# A nanobody against the DNA-binding protein RAV1

Our target is RAV1 from Arabidopsis thaliana, in this sequence: GSSGSSGRSAEALFEKAVTPSDVGKLNRLVIPKHHAEKHFPLPSSNVSVKGVLLNFEDVNGKVWRFRYSYWNSSQSYVLTKGWSRFVKEKNLRAGDVVSFSRSNGQDQQLYIGWKSRSGSDLDASGPSSG

Our starting nanobody, numbered sequentially along its chain like the target: QVQLVQSGGGLVQAGGSLRLSCAASVRISSLNLMGWYRQAPGKQRELVADIDNDGSTNYADSGKGRFTISRDNAKNTVYLQMNRLKPEDTAVYYCHAFRFRGRAEEAWGQGTQVTVSS

The predicted pose of the binder on its target:
């Protein structure tokens, strides 16, 4: 952490170490039930089972839209639409930590962060020419 | 608090068309989801169609191919165009909205009767 400037005030909601399934071909992130019910409550009506799109801003200012829903079959709260693209773009791997927070300002903006678990750098050089 | 005001119901002959409107008290671009539900006598309320804030739509099988949901951000209004109506489409139709801004907020319109005569 080399940032010297304080960011806008935000309330941390929770973190999760992503599992192999969260970054695999299921194309979804399971939100732990306690955290989902505390921080992202869905309406109590059964009419919301199809889920809603939620917007999260990352540290670079990019807005990510994920479908957030409750899957009755697995009794799980999940982020789906858009999640696999986030995994690919950030090169998330099992064990990496994703974090969720909310602005204390009037906009109540939701934020998503991530960090590598290993401490070793992911290969940042990528496919670009060296 | 989001408030929804509906218009457009009525009586129509089978094969006809109706357009339902639902005006929101807030900018609809701030809503995560808007949709239409219906409830026939003695039945549970069921989804007809919904539209996300990015414009993606979803339709229940009962109206797929005949019903179209759309929105007009400038008028803060969502529409349900219903074509080739059948007597089994007779129901009270409800507009629905969901917004998450720090907390979940859900709103329902007052309902409008659609009656399709044979």
């Amino acid at each position: 952490g080399s940032s010297g400037s304080s960011g806008r005030s935000a309330e941390a909601l929770f973190e999760k170490a992503v599992t192999p399934s969260d970054v695999g071909k299921l194309n979804r992130l399971v939100i732990p039930k306690h955290h989902a019910e505390k921080h992202f409550p869905l309406p109590s009506s059964n009419v919301s089972v199809k889920g809603v799109l939620l917007n999260f801003e990352d540290v670079n200012g990019k807005v990510w839209r994920f479908r957030y829903s409750y899957w009755n079959s697995s009794q799980s709260y999940v982020l789906t639409k858009g999640w696999s693209r986030f995994v690919k773009e950030k090169n998330l791997r099992a064990g990496d930590v994703v974090s969720f927070s909310r602005s204390n300002g009037q906009d109540q903006q939701l934020y998503i962060g991530w960090k590598s678990r290993s401490g070793s750098d992911l290969d940042a050089s990528g496919p670009s020419s060296g | 608090q989001v408030q929804l005001v509906q218009s457009g119901g009525g009586l129509v002959q089978a094969g006809g068309s109706l357009r339902l409107s639902c005006a929101a008290s807030v900018r609809i671009s701030s809503l995560n989801l808007m949709g239409w539900y219906r409830q026939a006598p003695g039945k549970q309320r069921e989804l007809v169609a919904d539209i996300d804030n990015d414009g993606s739509t979803n339709y229940a099988d009962s109206g797929k191919g005949r019903f179209t949901i759309s929105r007009d951000n400038a008028k803060n209004t969502v529409y349900l165009q219903m074509n080739r109506l059948k007597p089994e489409d007779t129901a009270v139709y409800y507009c629905h909205a969901f917004r998450f801004r720090g907390r979940a907020e859900e709103a329902w319109g007052q309902g409008t009767q659609v009656t399709v005569s044979s």

Every structure and effect here is a prediction, with no measured binding behind it.

## Round 1: D50->Y and S56->T

We begin in the binder's CDR2 with D50->Y and S56->T, and the pair is predicted to boost binding. D50 only grazes the target's K50, whereas tyrosine reaches the target's V49 and hydrogen-bonds to the K50 backbone. Meanwhile, T56 drops serine's hydrogen bond to the target's K81, and the binder's F100 loses the target's L54. The tyrosine plausibly outweighs those losses, though we cannot separate the replacements. We keep both, and this becomes the reference, our best design so far.

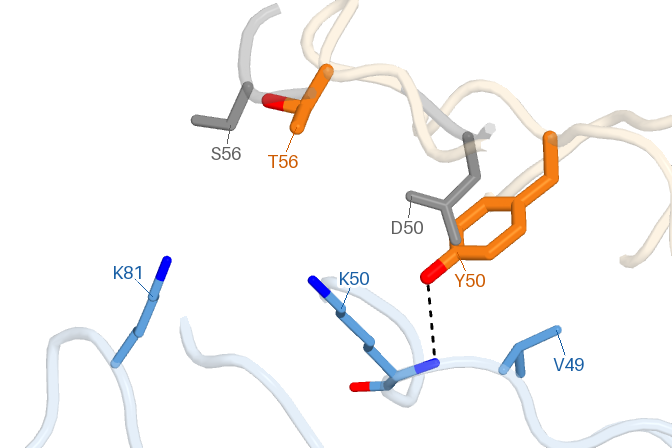
D50->Y and S56->T near the target's V49, K50 and K81, with old side chains gray, new ones orange and target residues blue. These views use one predicted model apiece and draw its polar contacts as dashes; the text follows the consensus of the predictions, so the two can differ.

## Round 2: Y50->L and D52->T

Staying in CDR2, we try Y50->L with D52->T and get a poorer predicted binder. Leucine touches the target's V47 but gives up V49 and the backbone hydrogen bond. D52 rests against the target's L53 and forms a salt bridge with R67; neutral threonine keeps neither contact. Losing these polar links may explain the decline. The reference stays.

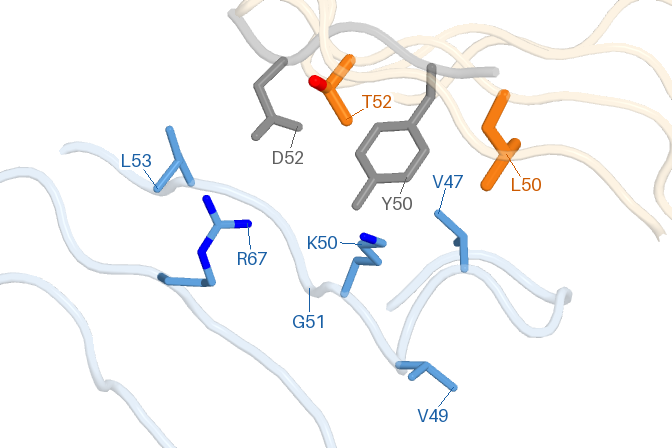
Y50->L and D52->T with the target's V47, V49, K50, L53 and R67.

## Round 3: Y50->R, R99->D and G102->R

Now we combine Y50->R with R99->D and G102->R in CDR3, and predicted affinity is lower. The binder's R50 lies against the target's K50 and hydrogen-bonds to the G51 backbone, but it brings positive charge close to the target's R67. Repulsion is a reasonable suspect, since neither new CDR3 side chain makes a lasting contact. We keep none of these.

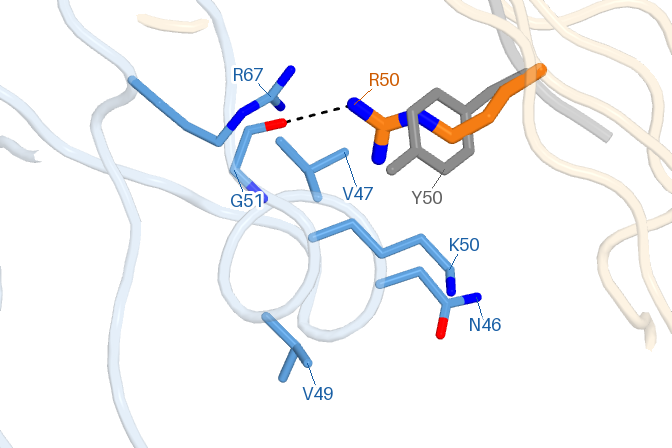
Y50->R with the target's V49, K50, G51 and R67.

## Round 4: Y50->S, D52->E and F98->I

Together, Y50->S, D52->E and F98->I are predicted to be severely damaging. The model cannot place this variant reliably, so we reason from the reference. There, F98 in CDR3 covers the target's L42, P43 and V52, a hydrophobic patch that may suit a flat ring better than branched isoleucine. Serine also lacks tyrosine's reach, and glutamate lengthens the side chain paired with the target's R67. The reference stands.

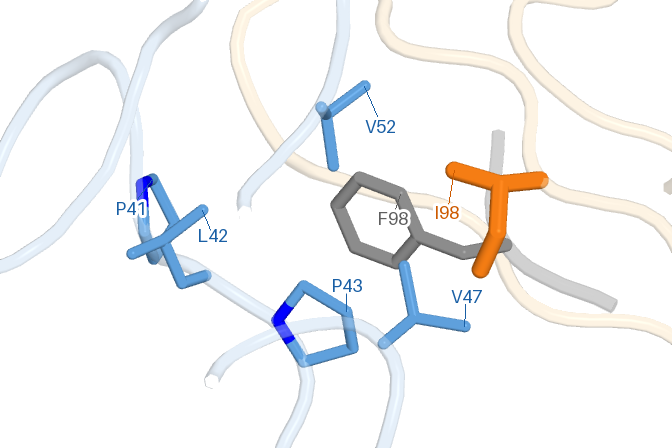
F98->I with the target's L42, P43 and V52.

## Round 5: F98->Y, F100->Y and R103->T

In CDR3 we make F98->Y, F100->Y and R103->T, and the variant is predicted to bind better. Y98 keeps the target's P43 and V52, loses L42, and adds a hydrogen bond to the P41 backbone. Y100 keeps the target's F40, P41 and L110, reaches L54 and R102, and hydrogen-bonds to R102 and the H39 backbone. T103 just brushes P41, where arginine had no lasting contact.

Notice what tyrosine offers: a ring for the hydrophobic surface and a hydroxyl for nearby polar groups. That probably explains the gain, although no replacement is isolated. All three enter the reference.

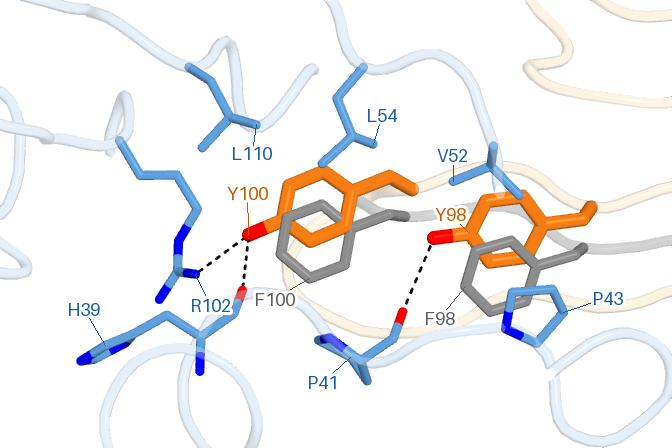
F98->Y and F100->Y with the target's H39, P41, P43, V52, L54, R102 and L110.

## Round 6: L33->I and T103->I

We pair L33->I in CDR1 with T103->I, and predicted affinity is far lower. I33 meets the target's V52, which leucine only grazes, while I103 has no lasting contact. Elsewhere, the binder's Y100 loses the target's R102, which now bonds to the backbone of the binder's G102, and Y50 loses the target's K50. Small replacements may thus disturb contacts some distance away. We discard both.

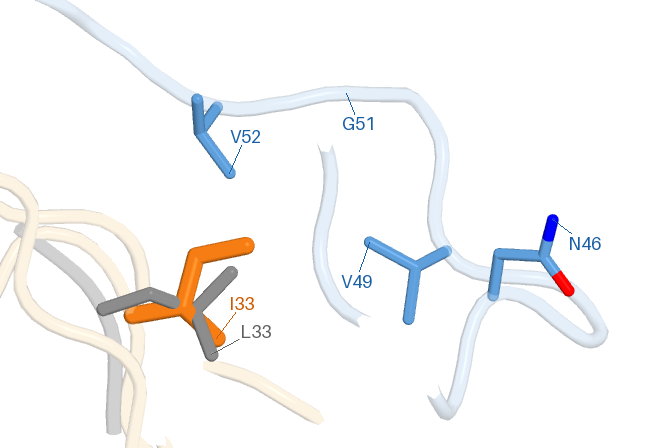
L33->I with the target's V49, G51 and V52.

## Round 7: D54->F and T103->W

Next come D54->F in CDR2 and T103->W, which are predicted to diminish binding sharply. D54 touches the target's L53 and forms a salt bridge with K81. Phenylalanine keeps L53 and adds R65, but cannot pair with a charge. W103 finds the target's Q108, while the binder's D52 and Y100 lose their packing with the target's L53 and R102, respectively. The new contacts apparently do not repay the losses, so the reference holds.

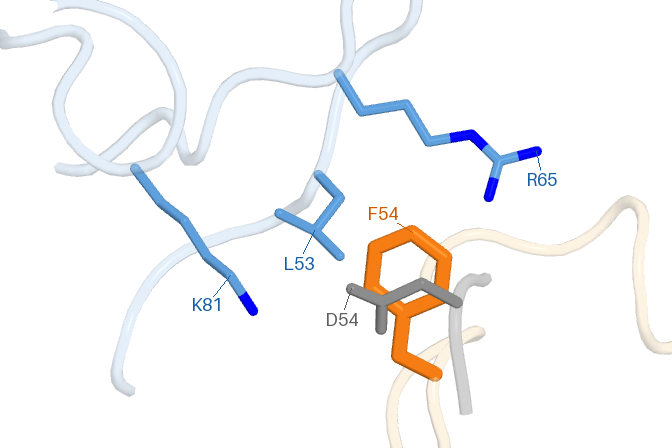
D54->F with the target's L53, R65 and K81.

## Round 8: Y50->R, T56->S and E106->R

With Y50->R, T56->S and E106->R, we have a much poorer predicted binder. Its placement is too uncertain to read. In the reference, E106 in CDR3 lies against the target's P43 and hydrogen-bonds to the side chain and backbone of S44. Arginine would be a poor substitute as a hydrogen-bond acceptor, and R50 may again approach the target's R67. Nothing carries forward.

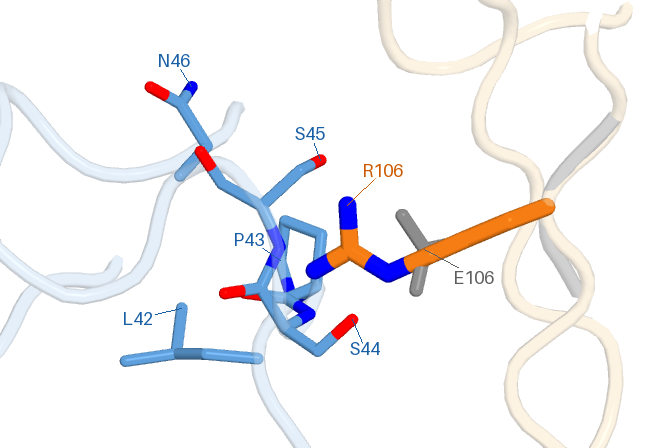
E106->R, laid onto the reference's pose, with the target's P43, S44 and S45.

## Round 9: L33->Q, Y98->F and T103->R

Here we make L33->Q, Y98->F and T103->R, and the result is predicted to bind far worse. No dependable complex emerges. Phenylalanine removes the hydroxyl available to the target's P41 backbone, and glutamine puts a polar group where leucine skirts the target's V52. Since F98 and R103 both appear in earlier references, the combination or Q33 may matter. The reference is unchanged.

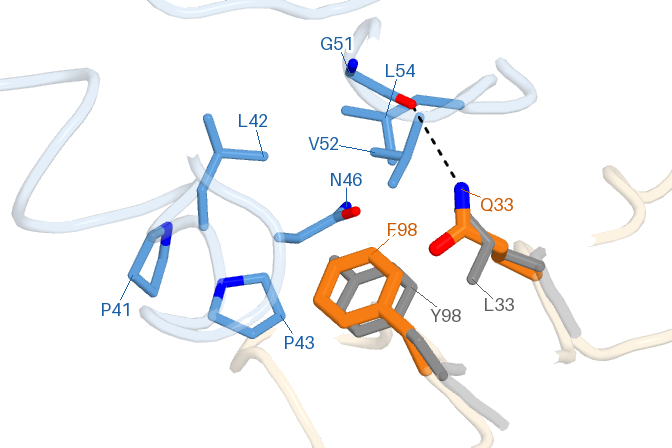
Y98->F and L33->Q with the target's P41, P43, G51 and V52.

## Round 10: Y98->R, G102->E and A104->L

Three CDR3 replacements, Y98->R, G102->E and A104->L, are predicted to be highly damaging. We have no trustworthy structure, but arginine would put charge where Y98 covers the target's P43 and V52. The binder's small G102 and A104 sit near the target's P41, so larger residues might crowd that loop. We retain the reference.

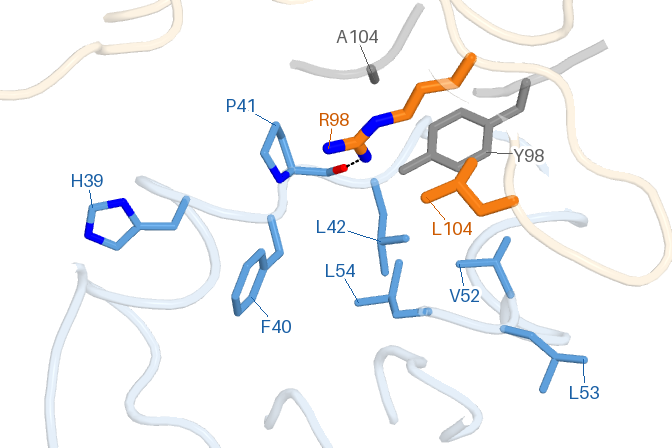
Y98->R and A104->L with the target's H39, F40, P41 and V52.

## Round 11: N53->H and Y100->F

When we combine N53->H in CDR2 with Y100->F, predicted affinity is much lower. H53, like asparagine, only brushes the target's L53 and R65. F100 still meets the target's F40, P41, L54 and L110, but loses R102 and the hydrogen bond to the H39 backbone. With the ring still in place, the missing hydroxyl is the likelier cause. Neither replacement is kept.

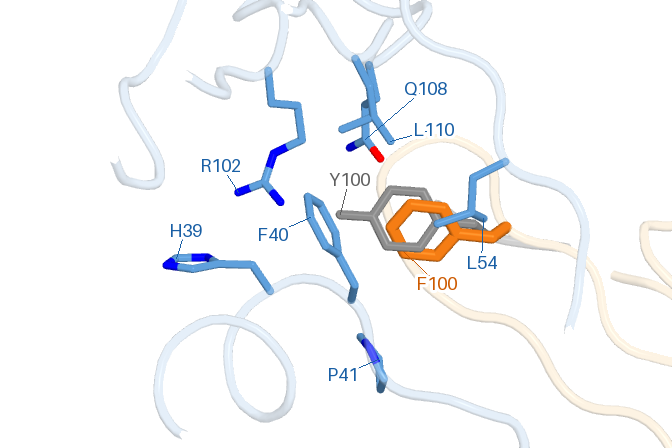
Y100->F with the target's H39, F40, P41, L54, R102 and L110.

## Round 12: N32->H, Y98->G and R101->K

The set N32->H, Y98->G and R101->K is predicted to diminish binding greatly, leaving the binder's position uncertain. In the reference, N32 in CDR1 hydrogen-bonds to the target's L53 backbone, and R101 to the Q106 backbone. Both bonds are put at risk, while glycine removes the entire ring covering the target's P43 and V52. We drop all three.

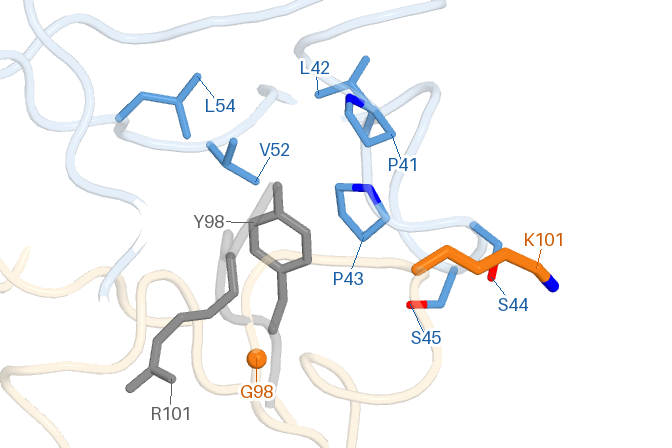
R101->K and Y98->G, laid onto the reference's pose, with the target's P41, P43 and V52.

## Round 13: N32->A and Y100->F

N32->A with Y100->F gives a far poorer predicted binder, with no reliable arrangement to inspect. Alanine has no side-chain group to bond with the target's L53 backbone, and phenylalanine has no hydroxyl for H39 or R102. This supports our reading of round 11, without isolating either replacement. The reference remains.

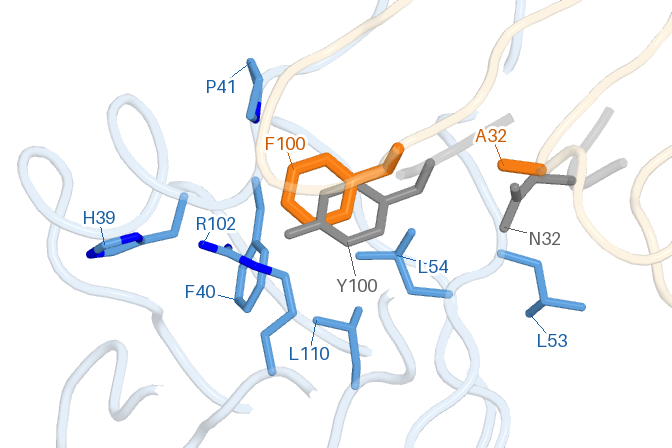
Y100->F and N32->A with the target's H39, L53 and R102.

## Round 14: L33->H, Y98->F and A104->M

We try L33->H, Y98->F and A104->M, and the variant is predicted to bind much worse. H33 makes no lasting contact. F98 retains the target's P43 and V52 but loses the P41 backbone bond. M104 spreads from the target's P41 onto L42 and P43, yet the binder's E106 loses its bond to the S44 backbone, and Y100 its packing with R102. Extra hydrophobic contact seems a poor exchange here, and we keep the reference.

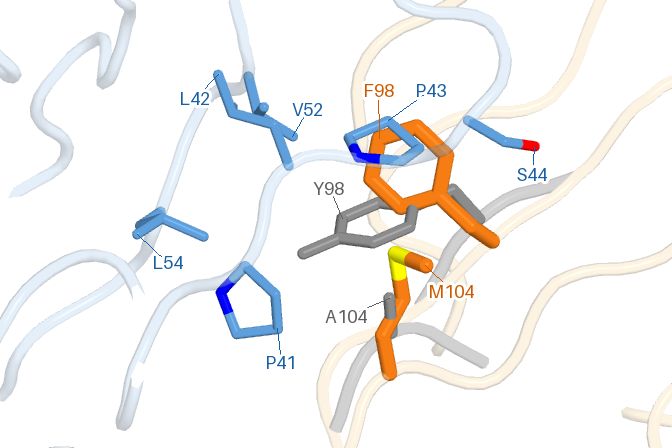
Y98->F and A104->M with the target's P41, L42, P43, S44 and V52.

## Round 15: Y50->D, N53->H and T103->G

The replacements Y50->D, N53->H and T103->G are predicted to be advantageous. Where Y50 leans on the target's K50, aspartate forms a salt bridge with it and hydrogen-bonds to S48. The binder's D52 now pairs with K50 too. H53 settles against the target's L53 and hydrogen-bonds to N55, both of which asparagine only grazes. G103, like threonine, just skims P41.

D50 is our starting residue, and H53 appeared in round 11, so their contacts seem to depend on the surrounding sequence. All three join the reference, sharing the credit.

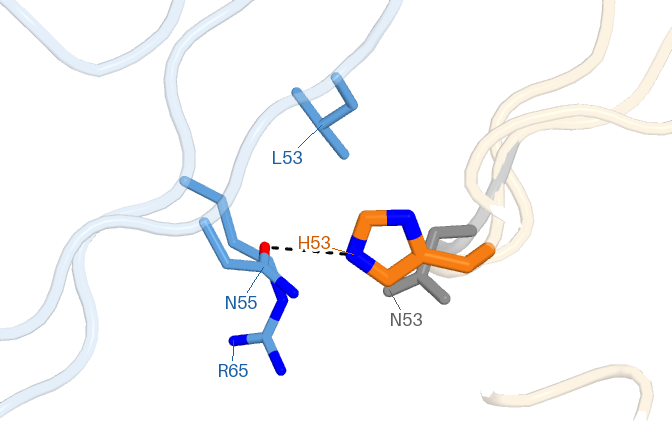
N53->H with the target's L53, N55 and R65.

## Round 16: D54->Y and E106->V

D54->Y and E106->V are predicted to be very damaging, and the model finds no convincing complex. Tyrosine cannot reproduce D54's salt bridge to the target's K81, echoing round 7. Valine's side chain cannot make E106's hydrogen bond to the target's S44 backbone. Either loss could contribute, and the reference stays.

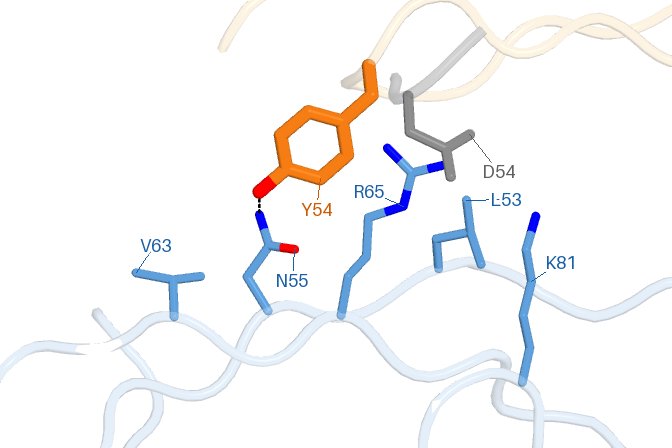
D54->Y with the target's L53, R65 and K81.

## Round 17: L33->I, T56->N and G103->Q

With L33->I, T56->N and G103->Q, predicted affinity is far lower and the structure unreliable. In the reference, L33 now contacts the target's V52, T56 hydrogen-bonds to K81, and G103 lies near P41. Altered shape or added bulk might upset these fits, but the contacts do not identify a cause. We keep none of the three.

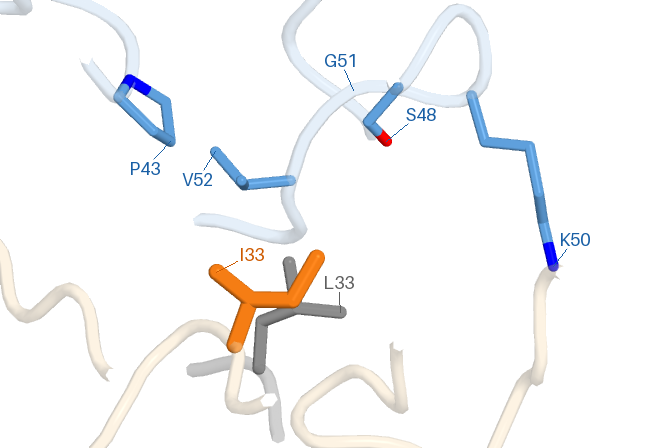
L33->I with the target's G51 and V52.

## The resulting design

The best design comes from round 15: QVQLVQSGGGLVQAGGSLRLSCAASVRISSLNLMGWYRQAPGKQRELVADIDHDGTTNYADSGKGRFTISRDNAKNTVYLQMNRLKPEDTAVYYCHAYRYRGGAEEAWGQGTQVTVSS

It carries N53->H, S56->T, F98->Y, F100->Y and R103->G, with position 50 back at aspartate. It is predicted to bind far better than the start, and its modelled interface is confident.

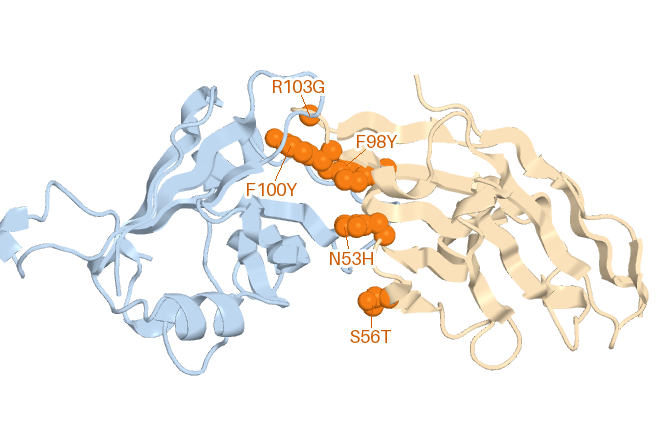
The final complex, with the target pale blue, the binder pale orange and side chains that differ from the start as orange spheres.

## What RAV1 wants from a binder

In CDR3, the predictions favor tyrosines at 98 and 100. Y98 covers the target's P43 and V52 and bonds to the P41 backbone. Y100 meets F40, L54 and L110 and bonds to R102 and the H39 backbone. Nearby, they favor small residues at binder positions 102 to 104, and E106 to accept a hydrogen bond from the target's S44.

In CDR2, they favor aspartates at 50, 52 and 54, facing the target's K50, R67 and K81, although tyrosine also serves at 50. H53 and T56 add hydrogen bonds to the target's N55 and K81. In CDR1, N32 bonds to the target's L53 backbone and L33 meets V52, while the binder's Y37 and H96 rest against the target's V47.

Because the replacements always come in groups, the warnings are inferences. The predictions argue against arginine at binder position 50, removing the tyrosine hydroxyls, replacing L33 or the acids at 52, 54 and 106, and adding hydrophobic bulk at the expense of hydrogen bonds and salt bridges.